# Fitting a nanobody to a lysine-rich face of a bacteriocin

How does a binder cover greasy side chains when positive charges sit right beside them? The target, a bacteriocin from Lentilactobacillus, poses this problem on a set of strands and loops where leucines and aromatic rings lie among lysines. Hydrophobic groups favor burial, while charged groups need water or a polar partner.

Target sequence: MKTKTMIATGLLTAGLGLGAVSTTANAASWHKGTPSALRGKWKTKPWTQSGYKYDYRSFISAHKIISEVRGLNGGPSDMAAPTVQHARYKYLGNHLYKFKGTSLGTSPSSCYIKWKSHNHIVIKPWSNNKVFSYYRY

Starting nanobody (VHH): EVQLVESGGGLVQPGGSLRLSCAASGGTSGSGGWGWFRQAPGKEREFVAAIYSVFGITAYADSVKGRFTISADNSKNTAYLQMNSLKPEDTAVYYCAKDKEDGDDDWGQGTLVTVSS

Modelled complex:
């Protein structure tokens, strides 16, 4: 399956895009919103800490990425990274996207997301040097 | 405020090699990717290579594939460009760039590479 958002549209500009022959989408511009192929409900495999089980969940909608850590057996739930409101994105090639926007306040917020398949994405929050596999549900 | 300082440029014969370095200092160290660009006299700046090491992704312009290799050392906050089999057409000022959280790249001042016999 191809997504239209995987067109090599942002490959050349002052951003860290890949070189591209076509400059049409390259207006060095951030696209408003999020790619439709990435929208949906996403969660990680669960993990255990101090006897409680958790997963991370990310909700990608037309203009936001909202994430939480969720307690699965009585532990607390809370907000998590990435949280990107008023989202804009660039396609960086190799199924990699960068998102920018704001957190819950006015602070800048961003992340990278790599598309792997319809049911699998990999998210890197900006401040974390680790990537997380998310699966559609 | 992040500063990027390129080094390693110089004069080299065709077929030779050079290794460029780009060290980031000052400000908040971002976890974003790195890129190299170049600008030859009378031409527009063009993309050379990019790396997003956390994802295991590298990318190259067609004109340098197989000859140039980008790498990064996160512990030193430094990116490198190994340039082999250099041609006169590779003569340019080489700039490094680093992605920032707010979406605008930081850019270095450039280092000159001259390939001539």
């Amino acid at each position: 399956m191809k997504t239209k958002t995987m067109i090599a549209t942002g490959l050349l500009t002052a951003g860290l895009g890949l070189g591209a022959v076509s400059t049409t989408a390259n207006a060095a511009s951030w696209h408003k919103g999020t790619p439709s192929a990435l929208r949906g409900k996403w969660k990680t495999k669960p993990w255990t800490q101090s006897g409680y089980k958790y997963d991370y969940r990310s909700f990608i909608s037309a203009h936001k990425i909202i994430s939480e850590v969720r307690g699965l057996n009585g532990g607390p739930s809370d907000m998590a990274a990435p949280t990107v409101q008023h989202a804009r994105y660039k396609y960086l090639g190799n199924h990699l996207y960068k998102f920018k926007g704001t957190s819950l306040g006015t602070s800048p917020s961003s992340c990278y997301i790599k598309w792997k398949s319809h049911n699998h994405i990999v998210i890197k929050p900006w401040s974390n040097n680790k990537v997380f596999s998310y699966y559609r549900y | 405020e992040v500063q990027l300082v390129e080094s390693g440029g110089g004069l080299v014969q065709p077929g030779g090699s050079l290794r460029l370095s780009c060290a980031a200092s000052g400000g908040t160290s971002g976890s974003g990717g790195w890129g190299w660009f170049r600008q030859a006299p009378g031409k527009e700046r063009e993309f050379v290579a990019a790396i997003y090491s956390v994802f295991g992704i590298t990318a190259y312009a067609d004109s340098v594939k197989g000859r140039f290799t980008i790498s990064a050392d996160n512990s030193k906050n430094t990116a490198y460009l190994q340039m082999n089999s250099l041609k006169p057409e590779d003569t340019a000022v080489y700039y490094c760039a680093k992605d920032k959280e707010d979406g605008d790249d930081d850019w270095g001042q450039g280092t000159l590479v001259t390939v001539s016999s």

Numbering runs sequentially along each chain and follows no antibody scheme. All structures and effects on binding here are computed, and none has been tested experimentally. Each variant is made from, and compared with, the best design so far, called the parent sequence.

## The CDR3 edge and the CDR2 patch

The first variant, D102E, lengthens a CDR3 acid that only grazes target K100. With this edit, the predicted association deteriorates sharply. No reliable pose emerges, and so faint an original contact does not explain the loss.

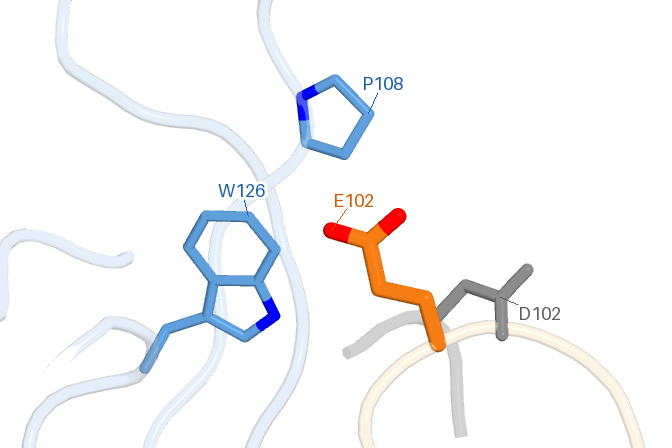
D102E near target P108 and W126, with the old side chain gray, the new one orange and target residues blue. In every panel, a dashed line is a polar contact in that particular model; the text counts only contacts that most of the models share.

I57V+G103I shortens a CDR2 residue resting on target N94, L96 and K114, and adds bulk to a CDR3 glycine that skims target W30, K90, K98 and K100. When the pair enters the parent sequence, modeled binding declines steeply. The complex cannot be placed with confidence, and neither edit can be blamed alone.

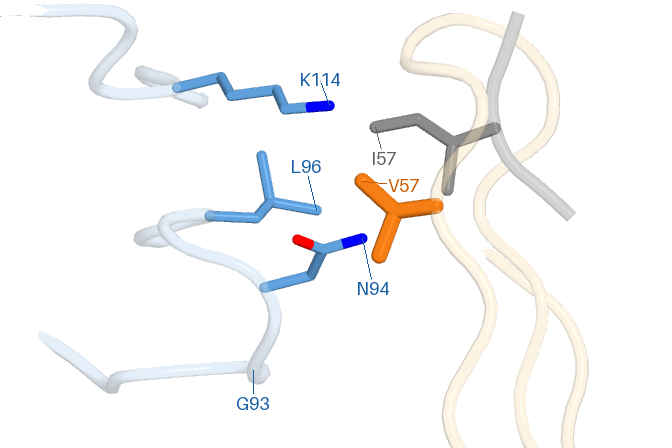
I57V beside target G93, N94, L96 and K114.

## CDR1 beside target K124

S31R replaces a CDR1 serine that hydrogen-bonds to target K124 and the backbone of target W126. This variant's predicted binding roughly parallels that of the parent sequence, which is kept. In a shifted pose, arginine lies against target W126 and S127, so new packing may offset the lost hydrogen bonds.

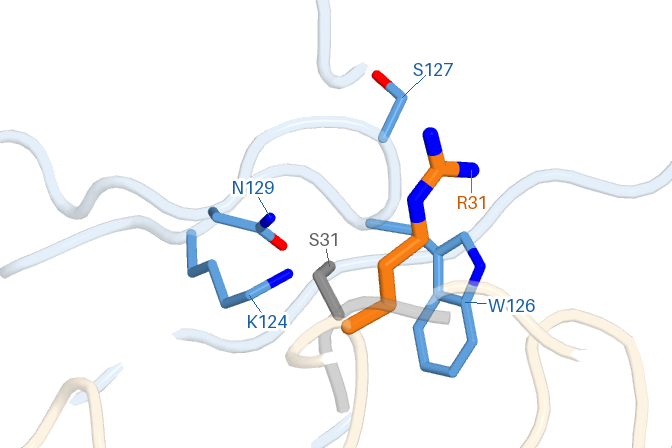
S31R with target K124, W126, S127 and N129.

## CDR2 on the target's leucines

Y52R puts a charge in place of a CDR2 ring that sits on target L92, L96 and Y112. Expected affinity falls far below that of the parent sequence. There is no dependable pose to inspect, but arginine is plausibly a poor match for this largely hydrophobic patch.

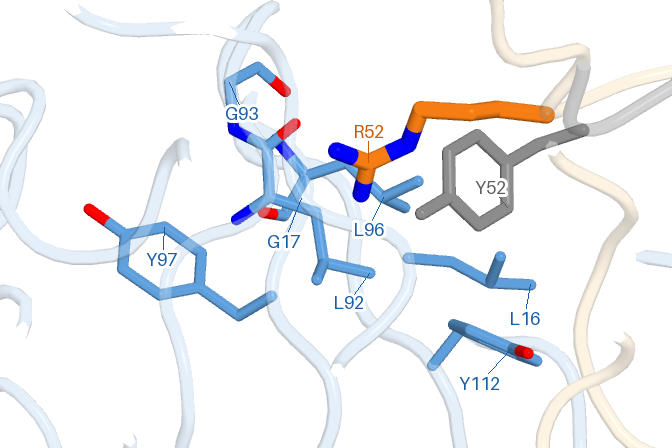
Y52R laid onto the earlier pose, near target L92, L96 and Y112.

I57Y+D105E changes the isoleucine on target N94, L96 and K114, along with a CDR3 aspartate that has no steady contact. Given these edits, binding is expected to improve, and the variant becomes the parent sequence. Binder Y57 spreads over target L92, G93, N94 and L96 and hydrogen-bonds to the L92 backbone, while binder E105 forms a salt bridge with target K98. The pose shifts, bringing binder D99 against target W126 and binder D102 against target P108. Greater reach may help at both edited positions, though their contributions cannot be separated.

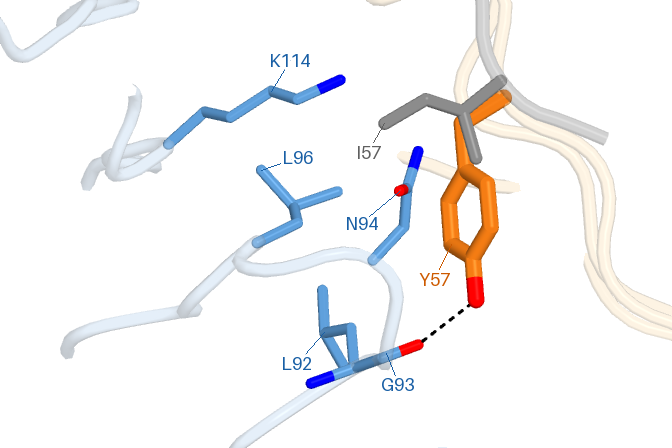
I57Y among target L92, G93, N94, L96 and K114.

## The rim around target W126

G32S+K100R alters binder G32, which brushes target Y112 and W126, and binder K100, which brushes target S110 and W126. In the model, these edits leave the binder about as sticky as before, and they are not kept. Binder S32 remains peripheral. As the pose shifts, the backbone of binder R100 bonds to target K98 while that of binder G103 lets go, suggesting an even trade.

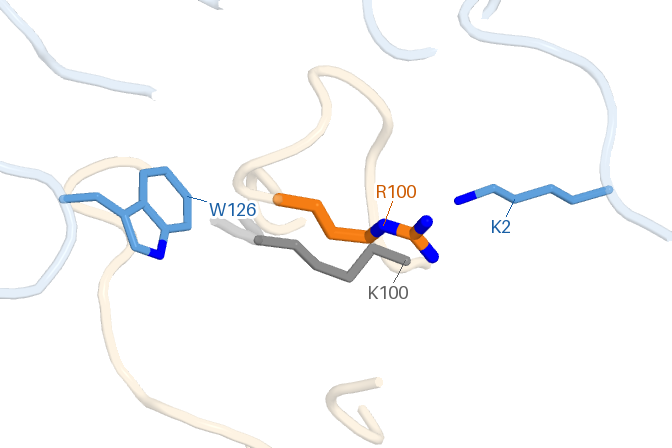
Binder edit K100R with target K2 and W126.

G32A+Y57I adds a methyl group to the same glycine and removes the tyrosine spanning target L92, G93, N94 and L96. With both edits, the computed association seems to hold, and the parent sequence stays. Binder A32 meets target W126, and I57 regains its original contacts in a shifted pose. A gain at 32 could mask a loss at 57, or both edits could be nearly neutral.

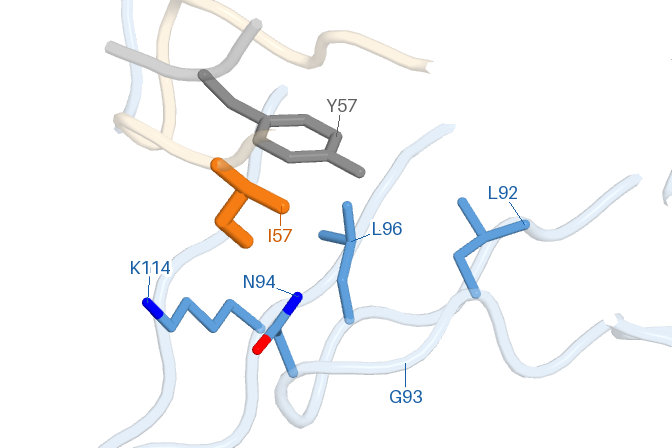
Y57I against target L92, G93, N94, L96 and K114.

## CDR2 and CDR3 across the strands

Y52R+D102S replaces the ring on target L92, L96 and Y112 and the aspartate now touching target P108. When they are introduced, predicted binding declines greatly, with no trustworthy pose. Y52R does similar damage alone, so this says little about D102S.

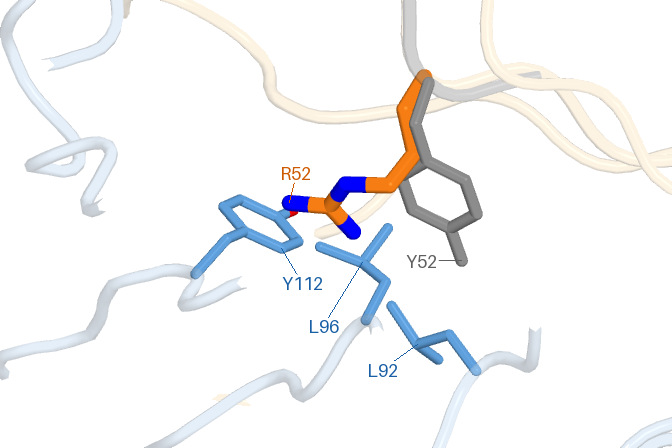
Y52R overlaid on the earlier pose, with target L92, L96 and Y112.

D104W exchanges a CDR3 acid, salt-bridged to target K100, for a large ring. The variant's modeled binding underperforms the parent sequence by a wide margin. Its placement is uncertain, but losing the charge pair and having to accommodate an indole are both plausible costs.

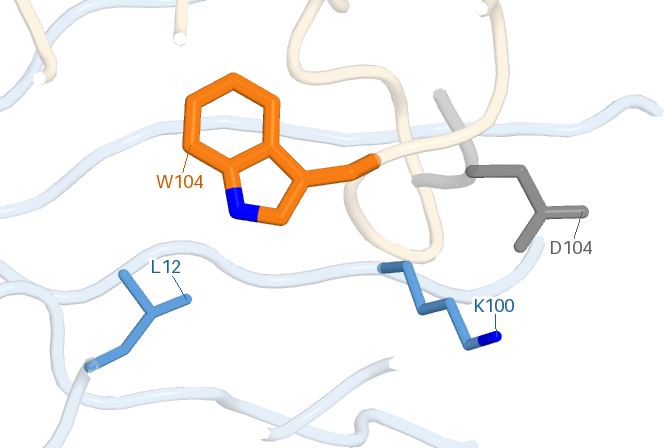
D104W laid onto the earlier pose, near target L12 and K100.

Y57N+K100S shrinks the tyrosine on target L92, G93, N94 and L96, and the binder lysine grazing target S110 and W126. Predicted affinity falls steeply. In a shifted pose, binder N57 touches target N94 and L96 and hydrogen-bonds to target K114 and the G93 backbone, while binder S100 stays marginal. Polar bonds may not replace a broader hydrophobic surface, although K100S could share the blame.

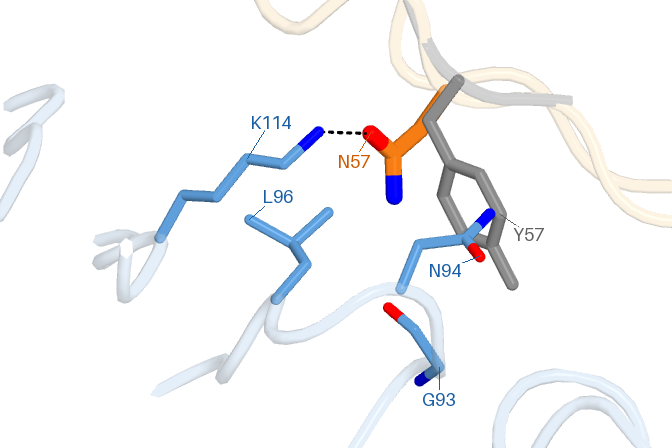
Y57N with target G93, N94, L96 and K114, the old binder laid onto the new pose.

Y52L+G103L puts leucine in place of both the ring on target L92, L96 and Y112 and the glycine whose backbone bonds to target K98. Given this pair, expected binding is much diminished, and no pose is convincing. Hydrophobicity alone may be insufficient at 52, or position 103 may not tolerate bulk.

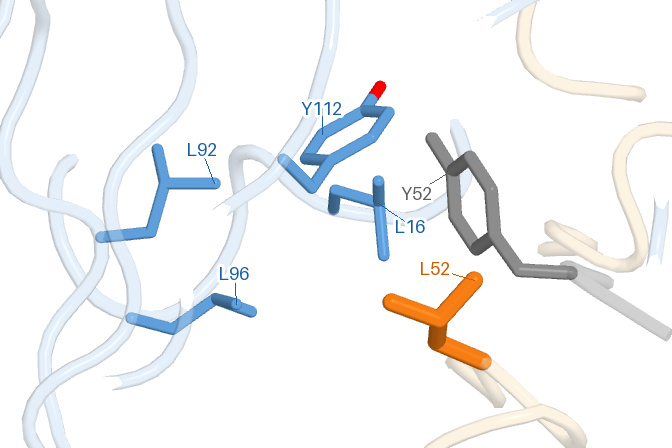
Y52L near target L16, L92, L96 and Y112.

Y52M changes only that ring, offering the same target patch a flexible side chain. The edit renders the binder less sticky in the model. Methionine keeps contact with target Y112 but loses L92 and L96, and the shifted binder Y57 leaves target G93 and N94. A flat ring probably spans this patch better.

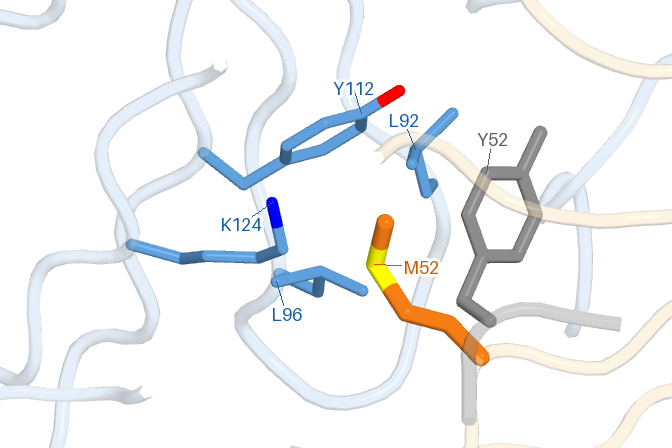
Y52M with target L92, L96, Y112 and K124.

S31D+G103F replaces the serine bonded to target K124 and the glycine bonded to target K98. With these edits, the predicted association deteriorates severely. The pose shifts, binder D31 engages target N129, and binder F103 lies against target W30, K98, F99, S110, Y112 and W126. These extensive contacts do not explain the loss. One possibility is that making them distorts CDR3.

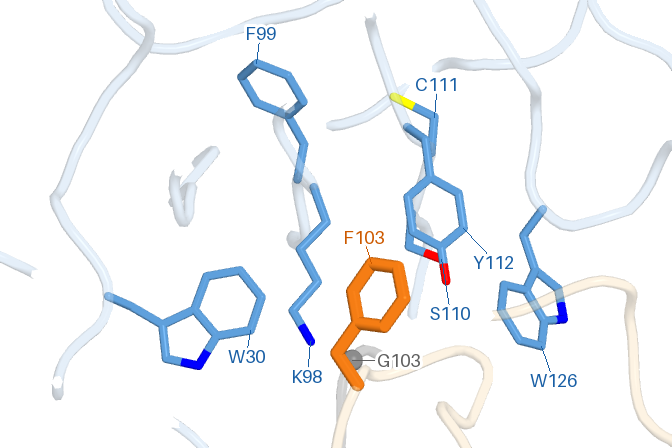
G103F among target W30, K98, F99, S110, Y112 and W126.

Y52W+E105D enlarges the ring on target L92, L96 and Y112 and shortens the acid paired with target K98. When both enter the parent sequence, computed binding declines. In a shifted pose, tryptophan keeps the old partners and adds target L18, but binder D105 merely brushes target G17. Binder D104 also loses its bridge to target K100. Lost charge pairing may outweigh the added packing, though tryptophan itself could be at fault.

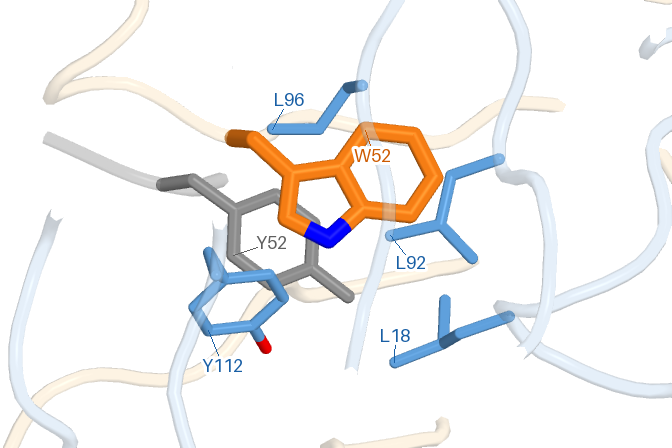
Y52W beside target L18, L92, L96 and Y112.

## The loops around target Y112 and K98

G32Y+Y57V enlarges the glycine skimming target Y112 and W126 and trims the tyrosine bonded to the target L92 backbone. This variant's predicted binding trails far behind the parent sequence. The pose shifts, binder Y32 reaches target N129, and binder V57 contacts target N94, L96 and K114 but not L92 or G93. Too much bulk at 32, too little at 57, or both could be responsible.

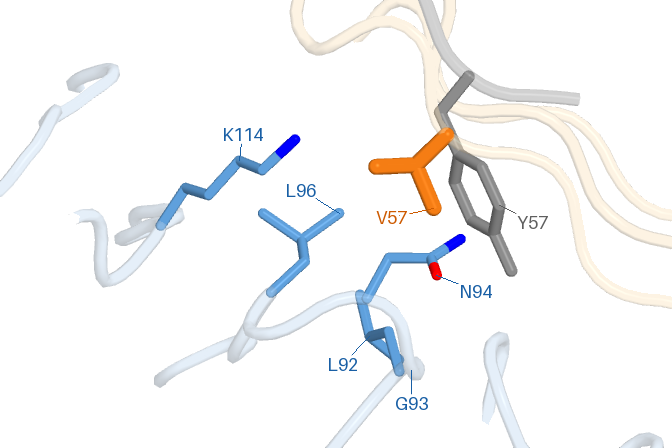
Y57V with target L92, G93, N94, L96 and K114.

G103Y alone changes the glycine whose backbone bonds to target K98. For this variant, modeled affinity falls sharply. Tyrosine scarcely reaches target K98, the pose moves, and binder D104 and E105 lose their salt bridges. Glycine probably permits a loop shape that presents these acids to the target's lysines.

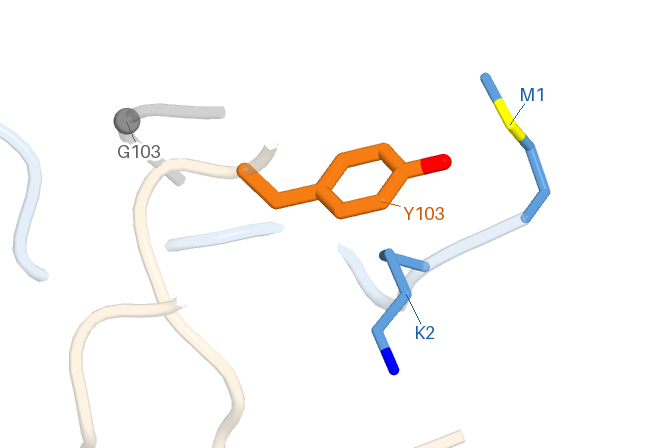
G103Y with target M1 and K2, the old binder laid onto the new pose.

G32N gives an amide side chain to the glycine lightly touching target Y112 and W126. Given this edit, binding is expected to improve, and the variant becomes the parent sequence. Binder N32 nestles against both rings and hydrogen-bonds to target K124 and the W126 backbone. Binder S29 gains a bond to target N129, although binder G103 and D104 lose their bonds to target lysines. Asparagine seems to combine packing and polar reach in a way that serine, alanine and tyrosine do not.

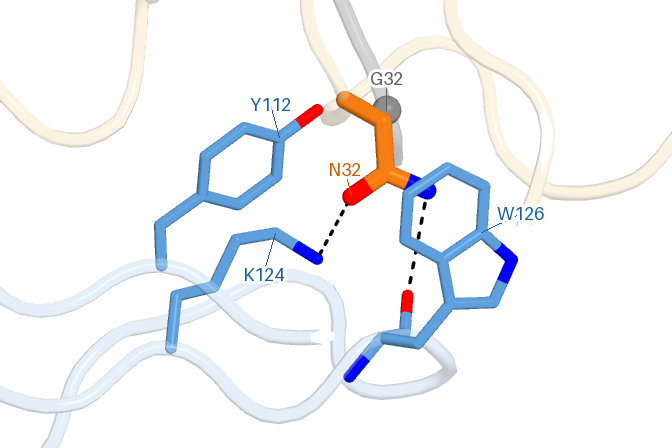
G32N beside target Y112, K124 and W126.

## The interface as a whole

The best design is G32N+I57Y+D105E. It is predicted to bind far better than the start, with a confidently modeled interface.

Final sequence: EVQLVESGGGLVQPGGSLRLSCAASGGTSGSNGWGWFRQAPGKEREFVAAIYSVFGYTAYADSVKGRFTISADNSKNTAYLQMNSLKPEDTAVYYCAKDKEDGDEDWGQGTLVTVSS

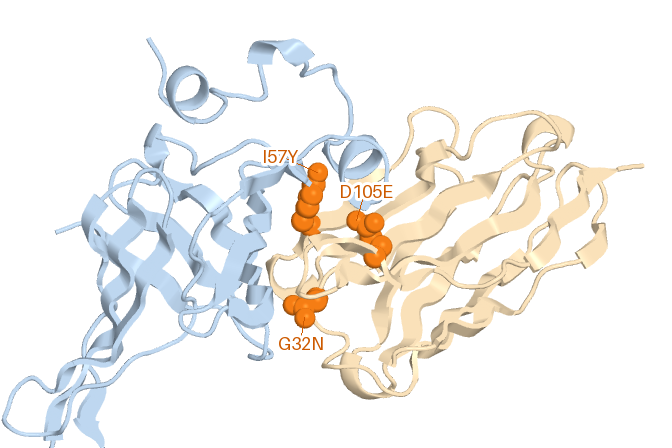
The final complex, with the target pale blue, the binder pale orange and side chains that differ from the start as orange spheres.

The predictions favor an aromatic CDR2. Binder Y52 covers target L92, L96 and Y112, and every variant replacing it fares worse. Binder V54 and F55, never edited, extend the packing to target K124 and V131. Position 57 appears to suit a sizable hydrophobic side chain: tyrosine adds a bond to the target backbone, and isoleucine is tolerated alongside A32.

Around this patch, the models favor compact polar groups. In CDR1, binder N32 supplies the one improvement traced to a single edit, while S29 and S31 bond to target N129. In CDR3, binder D99 pairs with target K98, and E101 and D102 rest on the strand around target P108. Binder E105 is retained, but its own benefit is unproven and its salt bridge is not among the final contacts.

The predictions argue against arginine or methionine at binder position 52, bulk in place of G103, tryptophan at 104, and even the conservative D102E. They favor rings over the target's leucines, short hydrogen-bonding side chains beside its K124, and an acidic CDR3 that keeps its glycine.